Interviewer: An arginine on a helix of the target, Stage III sporulation protein D from Clostridia, sits amid several side chains of our antibody Fv.

The target sequence is: MKEYICNRVIDSARFVIDSGCTVREAAAHFNISKSTVHTDLTKRLYSIDLSLYHEVRIILEKNLAERHIRGGESTKNKYLN

The starting heavy chain (HC) and light chain (LC) are: VH: QVQLVQSGAEVKKPGSSVKVSCKASGGTLNTFIISWVRQAPGQGLEWMGWIDPLFGNPNYAQKFQGRVIITADESSNTAYMELNSLKSEDTAVYYCAKVEILLDKETKRFIGLVIDIWGQGTMVTVSS VL: DIVLTQTPLSLPVSLGDQASISCRSSQSLLSSNGYNALHWYLQKPGQSPKLLIYKASDRYSGVPDRFSGSGSGTDFTLKISRVEAEDLGVYFCSQLNVDYPVTFGAGTKLELK

Modelled complex:
């Protein structure tokens, strides 16, 4: 994988972790297509840094759940410590 | 509480394939990782692989690479493990298991993974 | 692969005894965040494994306080202060480090004398 792609993926991951933003918002921030950011975070990141992948996964899961869940139910807290 | 309910026992001939299902209840499959672990009679536990159902990212143990396919179906809240080219050595109980992603409560940084809930197991017997 | 070595492989006890089970890892399980990726499971006869202890020392929900885990890095111990009948079965240690395949110890059978 080319170095600039790895750097882009990591930059996007860290931005999402720090801000809690959506894929669309990250795409706007970096001036990159939404589909590129989505692939970077859901596929490329999995092979680059699994720790960052899992942190991003939780944020993206929460963002998706908040779009689709109403009526008082929320995503269950996943912390065990 | 999440529960994992697996498909029933199977008897297979060498060279065939088996596909074991794992249905989640009390929770949404996409909120955790699903691992597959087998146990031959009287033996220890052997990890086969896992999948992140949210994005469809599998990871396979090297021993099973090329023979195992792990998938997830969001609409049925069910994960699957398919093992091809069966041999008598594949006779085992096959477990699906929930993998919880651990984050630090204060920093929200990744700590690690833990298997916290196991399905009831599916006996697969491979014999002539 | 990370090899987990459990001792003893068989541990005969009387009810009310203390029991102690060791798990040694071929590599350190201590993450840069200060957490140990070592977990303990009990498999009762005819049942699937159940989580007892995670991150070396944290008891899972519903696990009695007679179970305790200790250790760091490569050497870990599971201790049962007073063995009860429902504690009989096979105990496994496991590691789930994202940099390595998941592995398990061979198991320790806790059984009546």
């Amino acid at each position: 994988m080319k170095e600039y792609i790895c750097n882009r993926v990591i930059d996007s991951a860290r931005f999402v972790i720090d801000s809690g933003c959506t894929v669309r918002e990250a795409a706007a921030h970096f001036n990159i297509s939404k589909s590129t950011v989505h692939t970077d975070l859901t596929k490329r990141l999995y092979s680059i840094d699994l720790s960052l992948y899992h942190e991003v996964r939780i944020i993206l899961e929460k963002n998706l759940a908040e779009r689709h869940i109403r009526g008082g139910e929320s995503t269950k807290n996943k912390y065990l410590n | 509480q999440v529960q994992l309910v697996q498909s029933g026992a199977e008897v297979k001939k060498p060279g065939s394939s088996v596909k074991v299902s794992c249905k989640a209840s009390g929770g949404t499959l996409n909120t955790f990782i699903i691992s597959w672990v087998r146990q031959a009679p009287g033996q220890g536990l052997e990890w086969m692989g896992w999948i992140d159902p949210l994005f469809g990212n599998p990871n396979y143990a090297q021993k099973f690479q090329g023979r195992v396919i792990i998938t997830a179906d969001e609409s049925s809240n069910t994960a699957y493990m398919e093992l091809n080219s069966l041999k008598s050595e594949d006779t085992a109980v096959y477990y699906c298991a929930k993998v919880e992603i651990l984050l630090d409560k204060e920093t929200k940084r990744f700590i690690g993974l833990v298997i916290d809930i196991w399905g009831q197991g599916t006996m697969v017997t491979v014999s002539s | 692969d990370i090899v987990l070595t459990q001792t003893p492989l068989s541990l005969p006890v009387s009810l009310g005894d203390q029991a102690s089970i060791s798990c040694r890892s071929s590599q350190s399980l201590l993450s840069s965040n200060g957490y140990n990726a070592l977990h303990w499971y009990l498999q009762k006869p005819g049942q699937s494994p159940k989580l007892l202890i995670y991150k070396a020392s944290d008891r899972y929900s519903g696990v009695p306080d007679r179970f305790s885990g200790s250790g760091s890095g490569t050497d870990f111990t599971l201790k049962i202060s007073r063995v009860e009948a429902e504690d009989l079965g096979v105990y496994f240690c496991s590691q789930l480090n994202v940099d390595y395949p998941v592995t398990f110890g061979a198991g320790t059978k806790l059984e009546l004398k």

Numbering sequentially along each chain, what surrounds that arginine?

Designer: Target Arg57 forms a salt bridge with HC Asp52 and lies against HC Leu54, Phe55 and Ile101. Nearby, CDR-H2 reaches target Thr42, Lys43, Tyr46 and Tyr53, while CDR-H3 covers target His54, Glu55, Ile58 and the tail at Leu80 and Asn81. Every structure here, and every judgment that binding rises, falls or holds, is computed rather than measured. Each variant is compared with the baseline, the best design so far.

Interviewer: Is HC Leu103→Tyr + HC Leu113→Tyr likely to make the binder stickier?

Designer: No, likely less sticky. HC Tyr103 keeps the leucine's contact with target Ile58 and adds His54. HC Tyr113 still meets target His54, now with a hydrogen bond, and reaches Leu50. But the pose shifts, and CDR-H2 loses hydrogen bonds to target Lys43. The larger rings may gain local contacts at the expense of the overall fit.

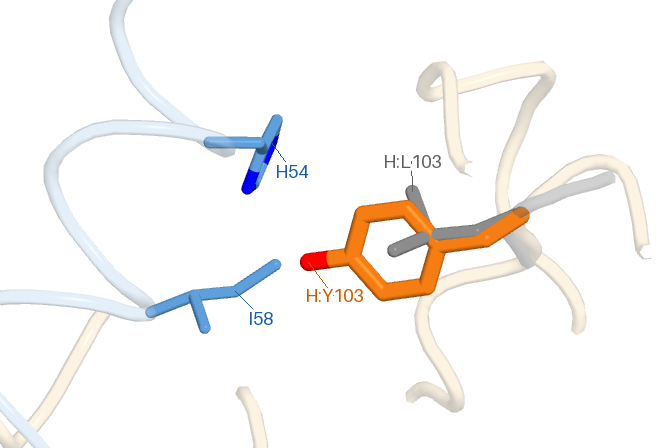
HC Leu103→Tyr near target His54 and Ile58, with the old binder laid onto the new pose, the old side chain gray, the new one orange and target residues blue. Only one of the repeated predictions is pictured each time, with dashes for its possible hydrogen bonds; the description keeps to bonds found in a majority of the models.

Interviewer: What is the expected outcome of HC Gly56→Arg?

Designer: Binding is likely impaired. The glycine only grazes target Lys43, whereas the variant makes a backbone hydrogen bond to it, so contacts don't explain the loss. Perhaps this turn needs glycine's flexibility.

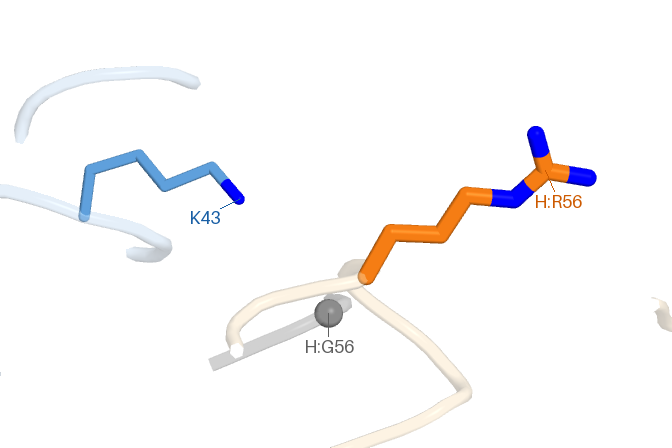
HC Gly56→Arg beside target Lys43.

Interviewer: Does HC Asn57→Lys + HC Lys108→Tyr bind less or more avidly?

Designer: Far less avidly, by prediction. HC Asn57 hydrogen-bonds to target Thr42, Lys43, Tyr46 and Tyr53, while HC Lys108 merely brushes target Glu55. The variant has no reliable pose. Placing a long, positive side chain beside target Lys43 is a plausible cause, but the swaps aren't separated.

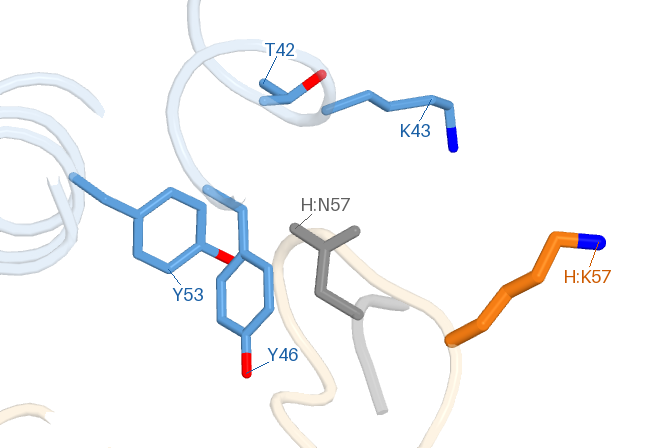
HC Asn57→Lys with target Thr42, Lys43, Tyr46 and Tyr53.

Interviewer: How does HC Leu113→Pro alter the interaction?

Designer: It is predicted to be greatly diminished. The leucine rests against target His54, and proline makes no lasting contact. The binder shifts, bringing HC Trp50 against target Tyr46 and Leu50 but breaking CDR-H2 hydrogen bonds to target Lys43 and Tyr46. Proline's constrained backbone may distort CDR-H3.

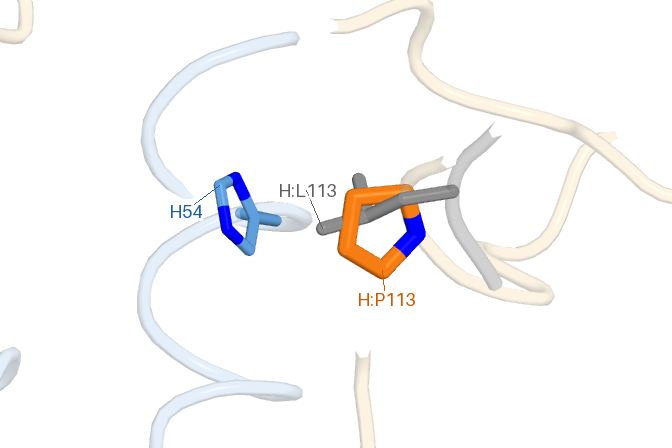
HC Leu113→Pro near target His54.

Interviewer: Up, down or flat after HC Phe32→Met?

Designer: Predicted flat, so the baseline stays. The phenylalanine hardly reaches target Arg57. The methionine variant hydrogen-bonds to it through the backbone, which suggests this side chain contributes little directly.

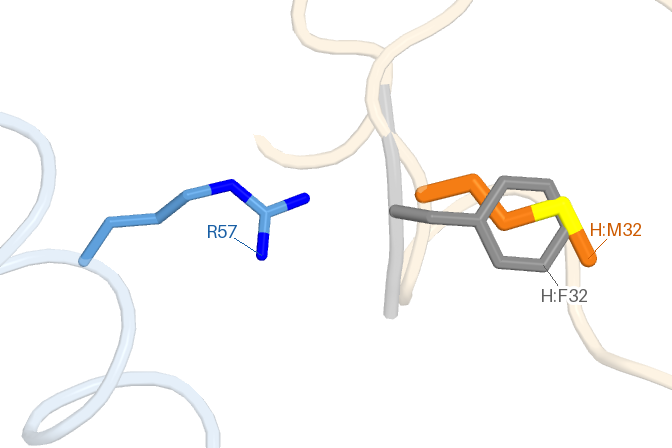
HC Phe32→Met beside target Arg57.

Interviewer: Is HC Thr31→Ser likely to make it stickier?

Designer: No, likely unchanged, and threonine stays. Its packing against target Glu61 gives way to a hydrogen bond from serine. Losing a methyl group and gaining a polar contact seems an even trade.

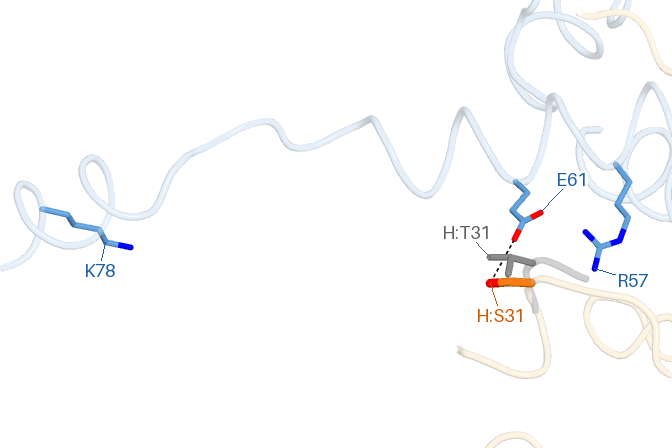
HC Thr31→Ser with target Arg57, Glu61 and Lys78.

Interviewer: What should we expect from LC Asp58→Tyr?

Designer: Binding likely comparable to the baseline, so the swap isn't kept. Neither residue at this CDR-L2 position holds a contact with the target, and the new ring apparently finds no partner.

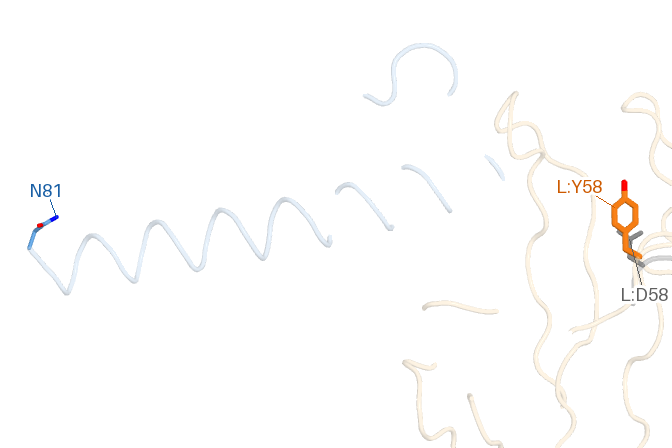
LC Asp58→Tyr with target Asn81.

Interviewer: Does HC Leu29→Ile + LC Ala37→Pro bind less or more avidly?

Designer: More avidly, the model says, and the pair enters the baseline. These positions, in CDR-H1 and CDR-L1, have no persistent target contact before or after, so contacts don't account for the gain. A branched isoleucine or rigid proline might steady its loop, but neither can take the credit alone.

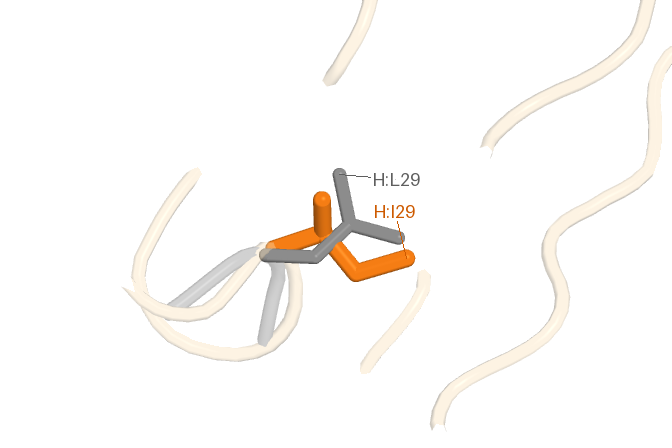
HC Leu29→Ile, with no target residue close enough to be drawn.

Interviewer: What does HC Asp52→Glu + HC Phe55→Ala do to the interaction?

Designer: The prediction is a sharp weakening. HC Asp52 pairs with target Arg57 and hydrogen-bonds to Tyr53, while HC Phe55 lies across target Thr42, Tyr53, Arg57 and Leu60. No dependable pose remains. Glutamate keeps the charge but reaches farther, and alanine removes the ring, so either could undo the fit.

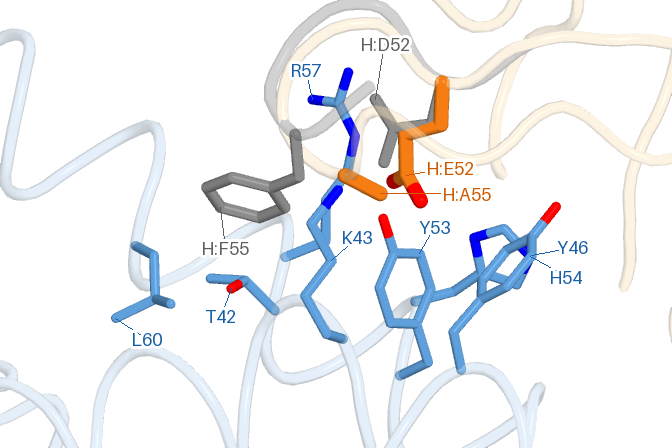
HC Asp52→Glu + HC Phe55→Ala laid onto the earlier design's pose, with target residues including Thr42, Tyr53, Arg57 and Leu60.

Interviewer: Up, down or flat after HC Asn57→His?

Designer: Down, as computed. Histidine keeps the hydrogen bond to the backbone of target Thr42 and sits against Lys43 and Tyr46, but loses asparagine's bonds to Lys43, Tyr46 and Tyr53. A new bond from HC Asn59 to target Tyr46 evidently doesn't compensate. Given the earlier lysine variant too, a compact amide seems best suited here.

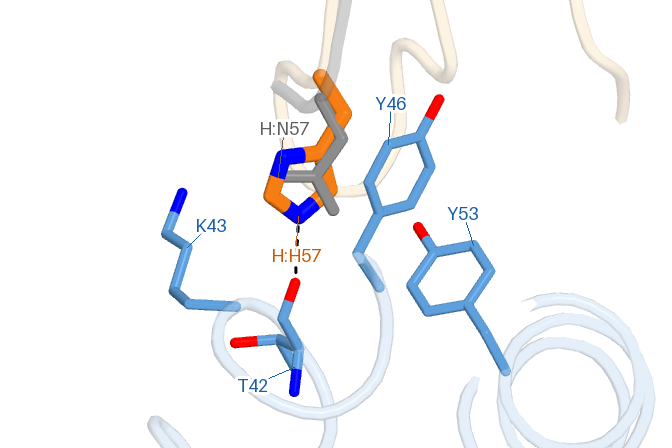
HC Asn57→His with target Thr42, Lys43, Tyr46 and Tyr53.

Interviewer: Is HC Asp52→Gly likely to make it stickier?

Designer: No, likely far less sticky. Glycine can supply neither the salt bridge to target Arg57 nor the side-chain hydrogen bond to target Tyr53, and no trustworthy pose emerges. Because this swap comes alone, it is good evidence that the aspartate anchors the modelled interface.

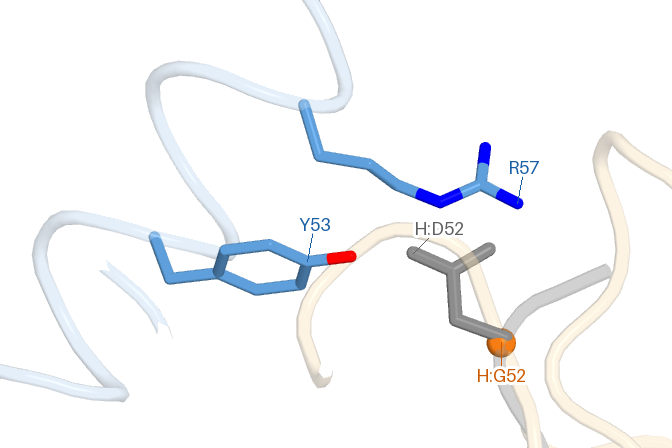
HC Asp52→Gly laid onto the earlier design's pose, with target Tyr53 and Arg57.

Interviewer: What is the expected outcome of HC Ile101→Trp?

Designer: Likely improved binding, and it joins the baseline. Tryptophan keeps isoleucine's packing against target His54, Arg57 and Ile58, adds a hydrogen bond to His54 and reaches Tyr79. The target's tail engages further, with Lys78 bonding to the backbone of HC Thr31 and Leu80 pairing backbones with HC Leu103. Some packing on target Tyr53 and Ser51 goes. The broad indole, with its hydrogen-bond donor, seems to bridge helix and tail.

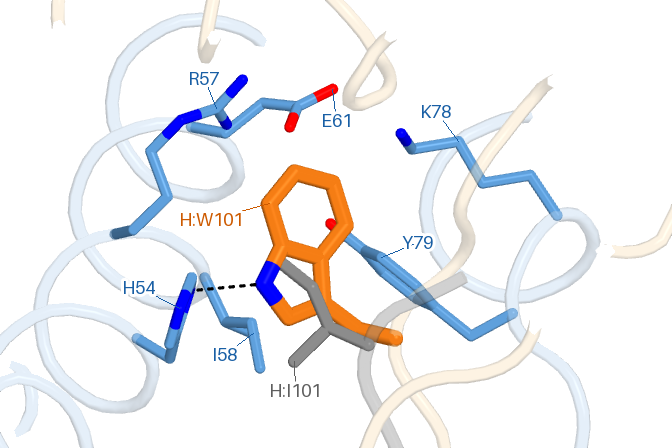
HC Ile101→Trp with target residues including His54, Arg57, Ile58 and Tyr79.

Interviewer: Does HC Thr31→Val + HC Phe55→Asn + HC Asp104→Asn bind less or more avidly?

Designer: Far less avidly, in the prediction. HC Val31 keeps the contact with target Glu61 and the backbone bond to Lys78, but no longer packs against that lysine. HC position 104 loses only a faint touch on target Asn81. HC Asn55 bonds to the backbone of target Thr42 but gives up the ring's packing on Thr42, Arg57 and Leu60, and neighboring HC Asn57 sheds hydrogen bonds. The missing ring is the likeliest cause, though it isn't isolated.

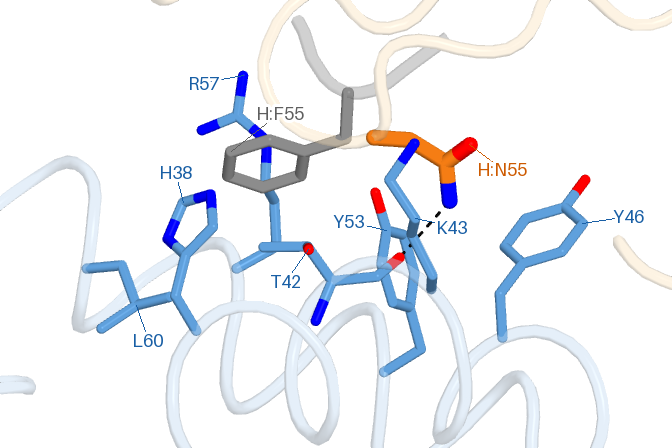
HC Phe55→Asn with target residues including Thr42, Lys43, Arg57 and Leu60.

Interviewer: How does HC Leu54→His + HC Asn59→Phe + HC Arg109→Tyr alter the interaction?

Designer: It is expected to be greatly diminished. In the baseline, HC Leu54 leans on target Arg57, HC Asn59 skims target Tyr46, and HC Arg109 forms a salt bridge with target Glu55. The variant has no credible pose. Tyrosine cannot replace that charge pair and histidine is more polar than leucine, but the blame can't be divided.

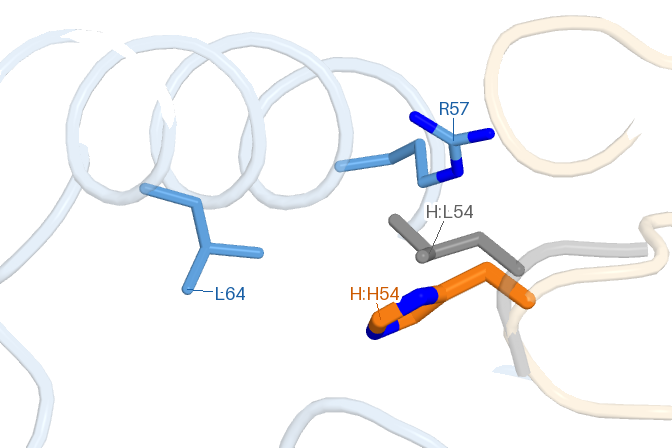
HC Leu54→His laid onto the earlier design's pose, with target Arg57 and Leu64.

Interviewer: Up, down or flat after HC Gly56→Pro + LC Tyr60→Phe?

Designer: Predicted down. Proline, like glycine, only grazes target Lys43, but adjacent HC Phe55 loses its backbone bond to that residue. LC Tyr60 rests on target Leu80, and phenylalanine doesn't hold that contact. Either swap could matter, although both replacements of HC Gly56 fit the idea that the turn prefers glycine.

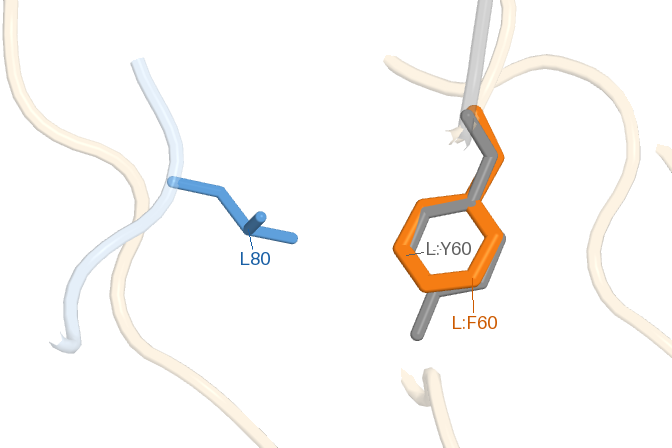
LC Tyr60→Phe near target Leu80.

Interviewer: Is HC Ile34→Val + HC Pro58→Thr + HC Asn59→Leu likely to make it stickier?

Designer: Yes, likely stickier, and all are kept. HC position 34 stays clear of the target, HC Thr58 retains proline's backbone bond to target Tyr46, and HC Leu59 lightly touches target Leu50 as well as Tyr46. HC Trp50 gains a hydrogen bond to target Tyr46 and HC Leu113 settles against target His54, while HC Asn57 loses its bonds to target Lys43 and Tyr46. CDR-H2 may sit better around that tyrosine, but no swap is singled out.

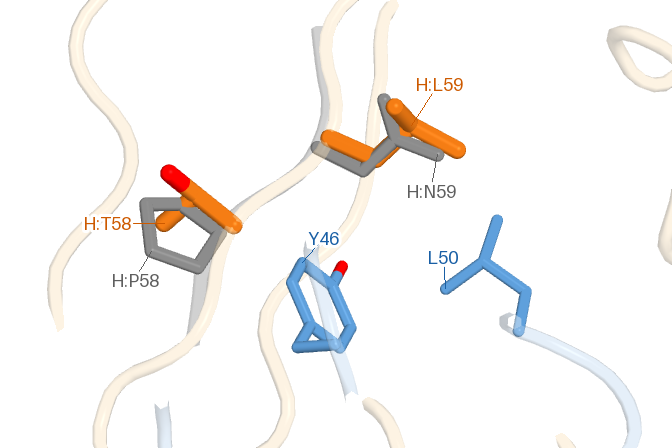
HC Pro58→Thr + HC Asn59→Leu with target Tyr46 and Leu50.

Interviewer: Which design is best overall?

Designer: This one, predicted to bind far better than the start, with a confidently modelled interface. It carries HC Leu29→Ile + HC Ile34→Val + HC Pro58→Thr + HC Asn59→Leu + HC Ile101→Trp + LC Ala37→Pro.

Its sequence is: VH: QVQLVQSGAEVKKPGSSVKVSCKASGGTINTFIVSWVRQAPGQGLEWMGWIDPLFGNTLYAQKFQGRVIITADESSNTAYMELNSLKSEDTAVYYCAKVEWLLDKETKRFIGLVIDIWGQGTMVTVSS VL: DIVLTQTPLSLPVSLGDQASISCRSSQSLLSSNGYNPLHWYLQKPGQSPKLLIYKASDRYSGVPDRFSGSGSGTDFTLKISRVEAEDLGVYFCSQLNVDYPVTFGAGTKLELK

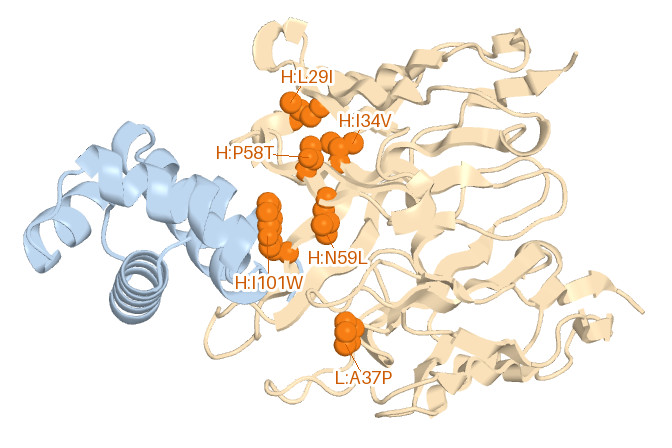
The whole final complex, with the target pale blue, the binder pale orange and side chains that differ from the start as orange spheres.

Interviewer: What does this target want from a binder?

Designer: The predictions favor a short acidic side chain at HC 52, facing target Arg57 and Tyr53, and a compact amide at HC 57, bonding to target Thr42 and Tyr53. They favor tryptophan at HC 101, spanning target His54, Arg57, Ile58 and Tyr79, and glycine at HC 56.

With less certainty, because the swaps come in groups, they favor an aromatic ring at HC 55 over target Thr42, Arg57 and Leu60, leucine at HC 54, a positive charge at HC 109 for target Glu55, and tyrosine at LC 60 beside target Leu80. HC 31 accepts threonine or serine, and HC 32 and LC 58 tolerate the swaps tried.

They argue against stripping the aspartate or the ring from CDR-H2, enlarging HC 57, putting proline at HC 113, or placing tyrosines at HC 103 and 113 together. An added contact appears to be worth little if it disturbs the fit around it.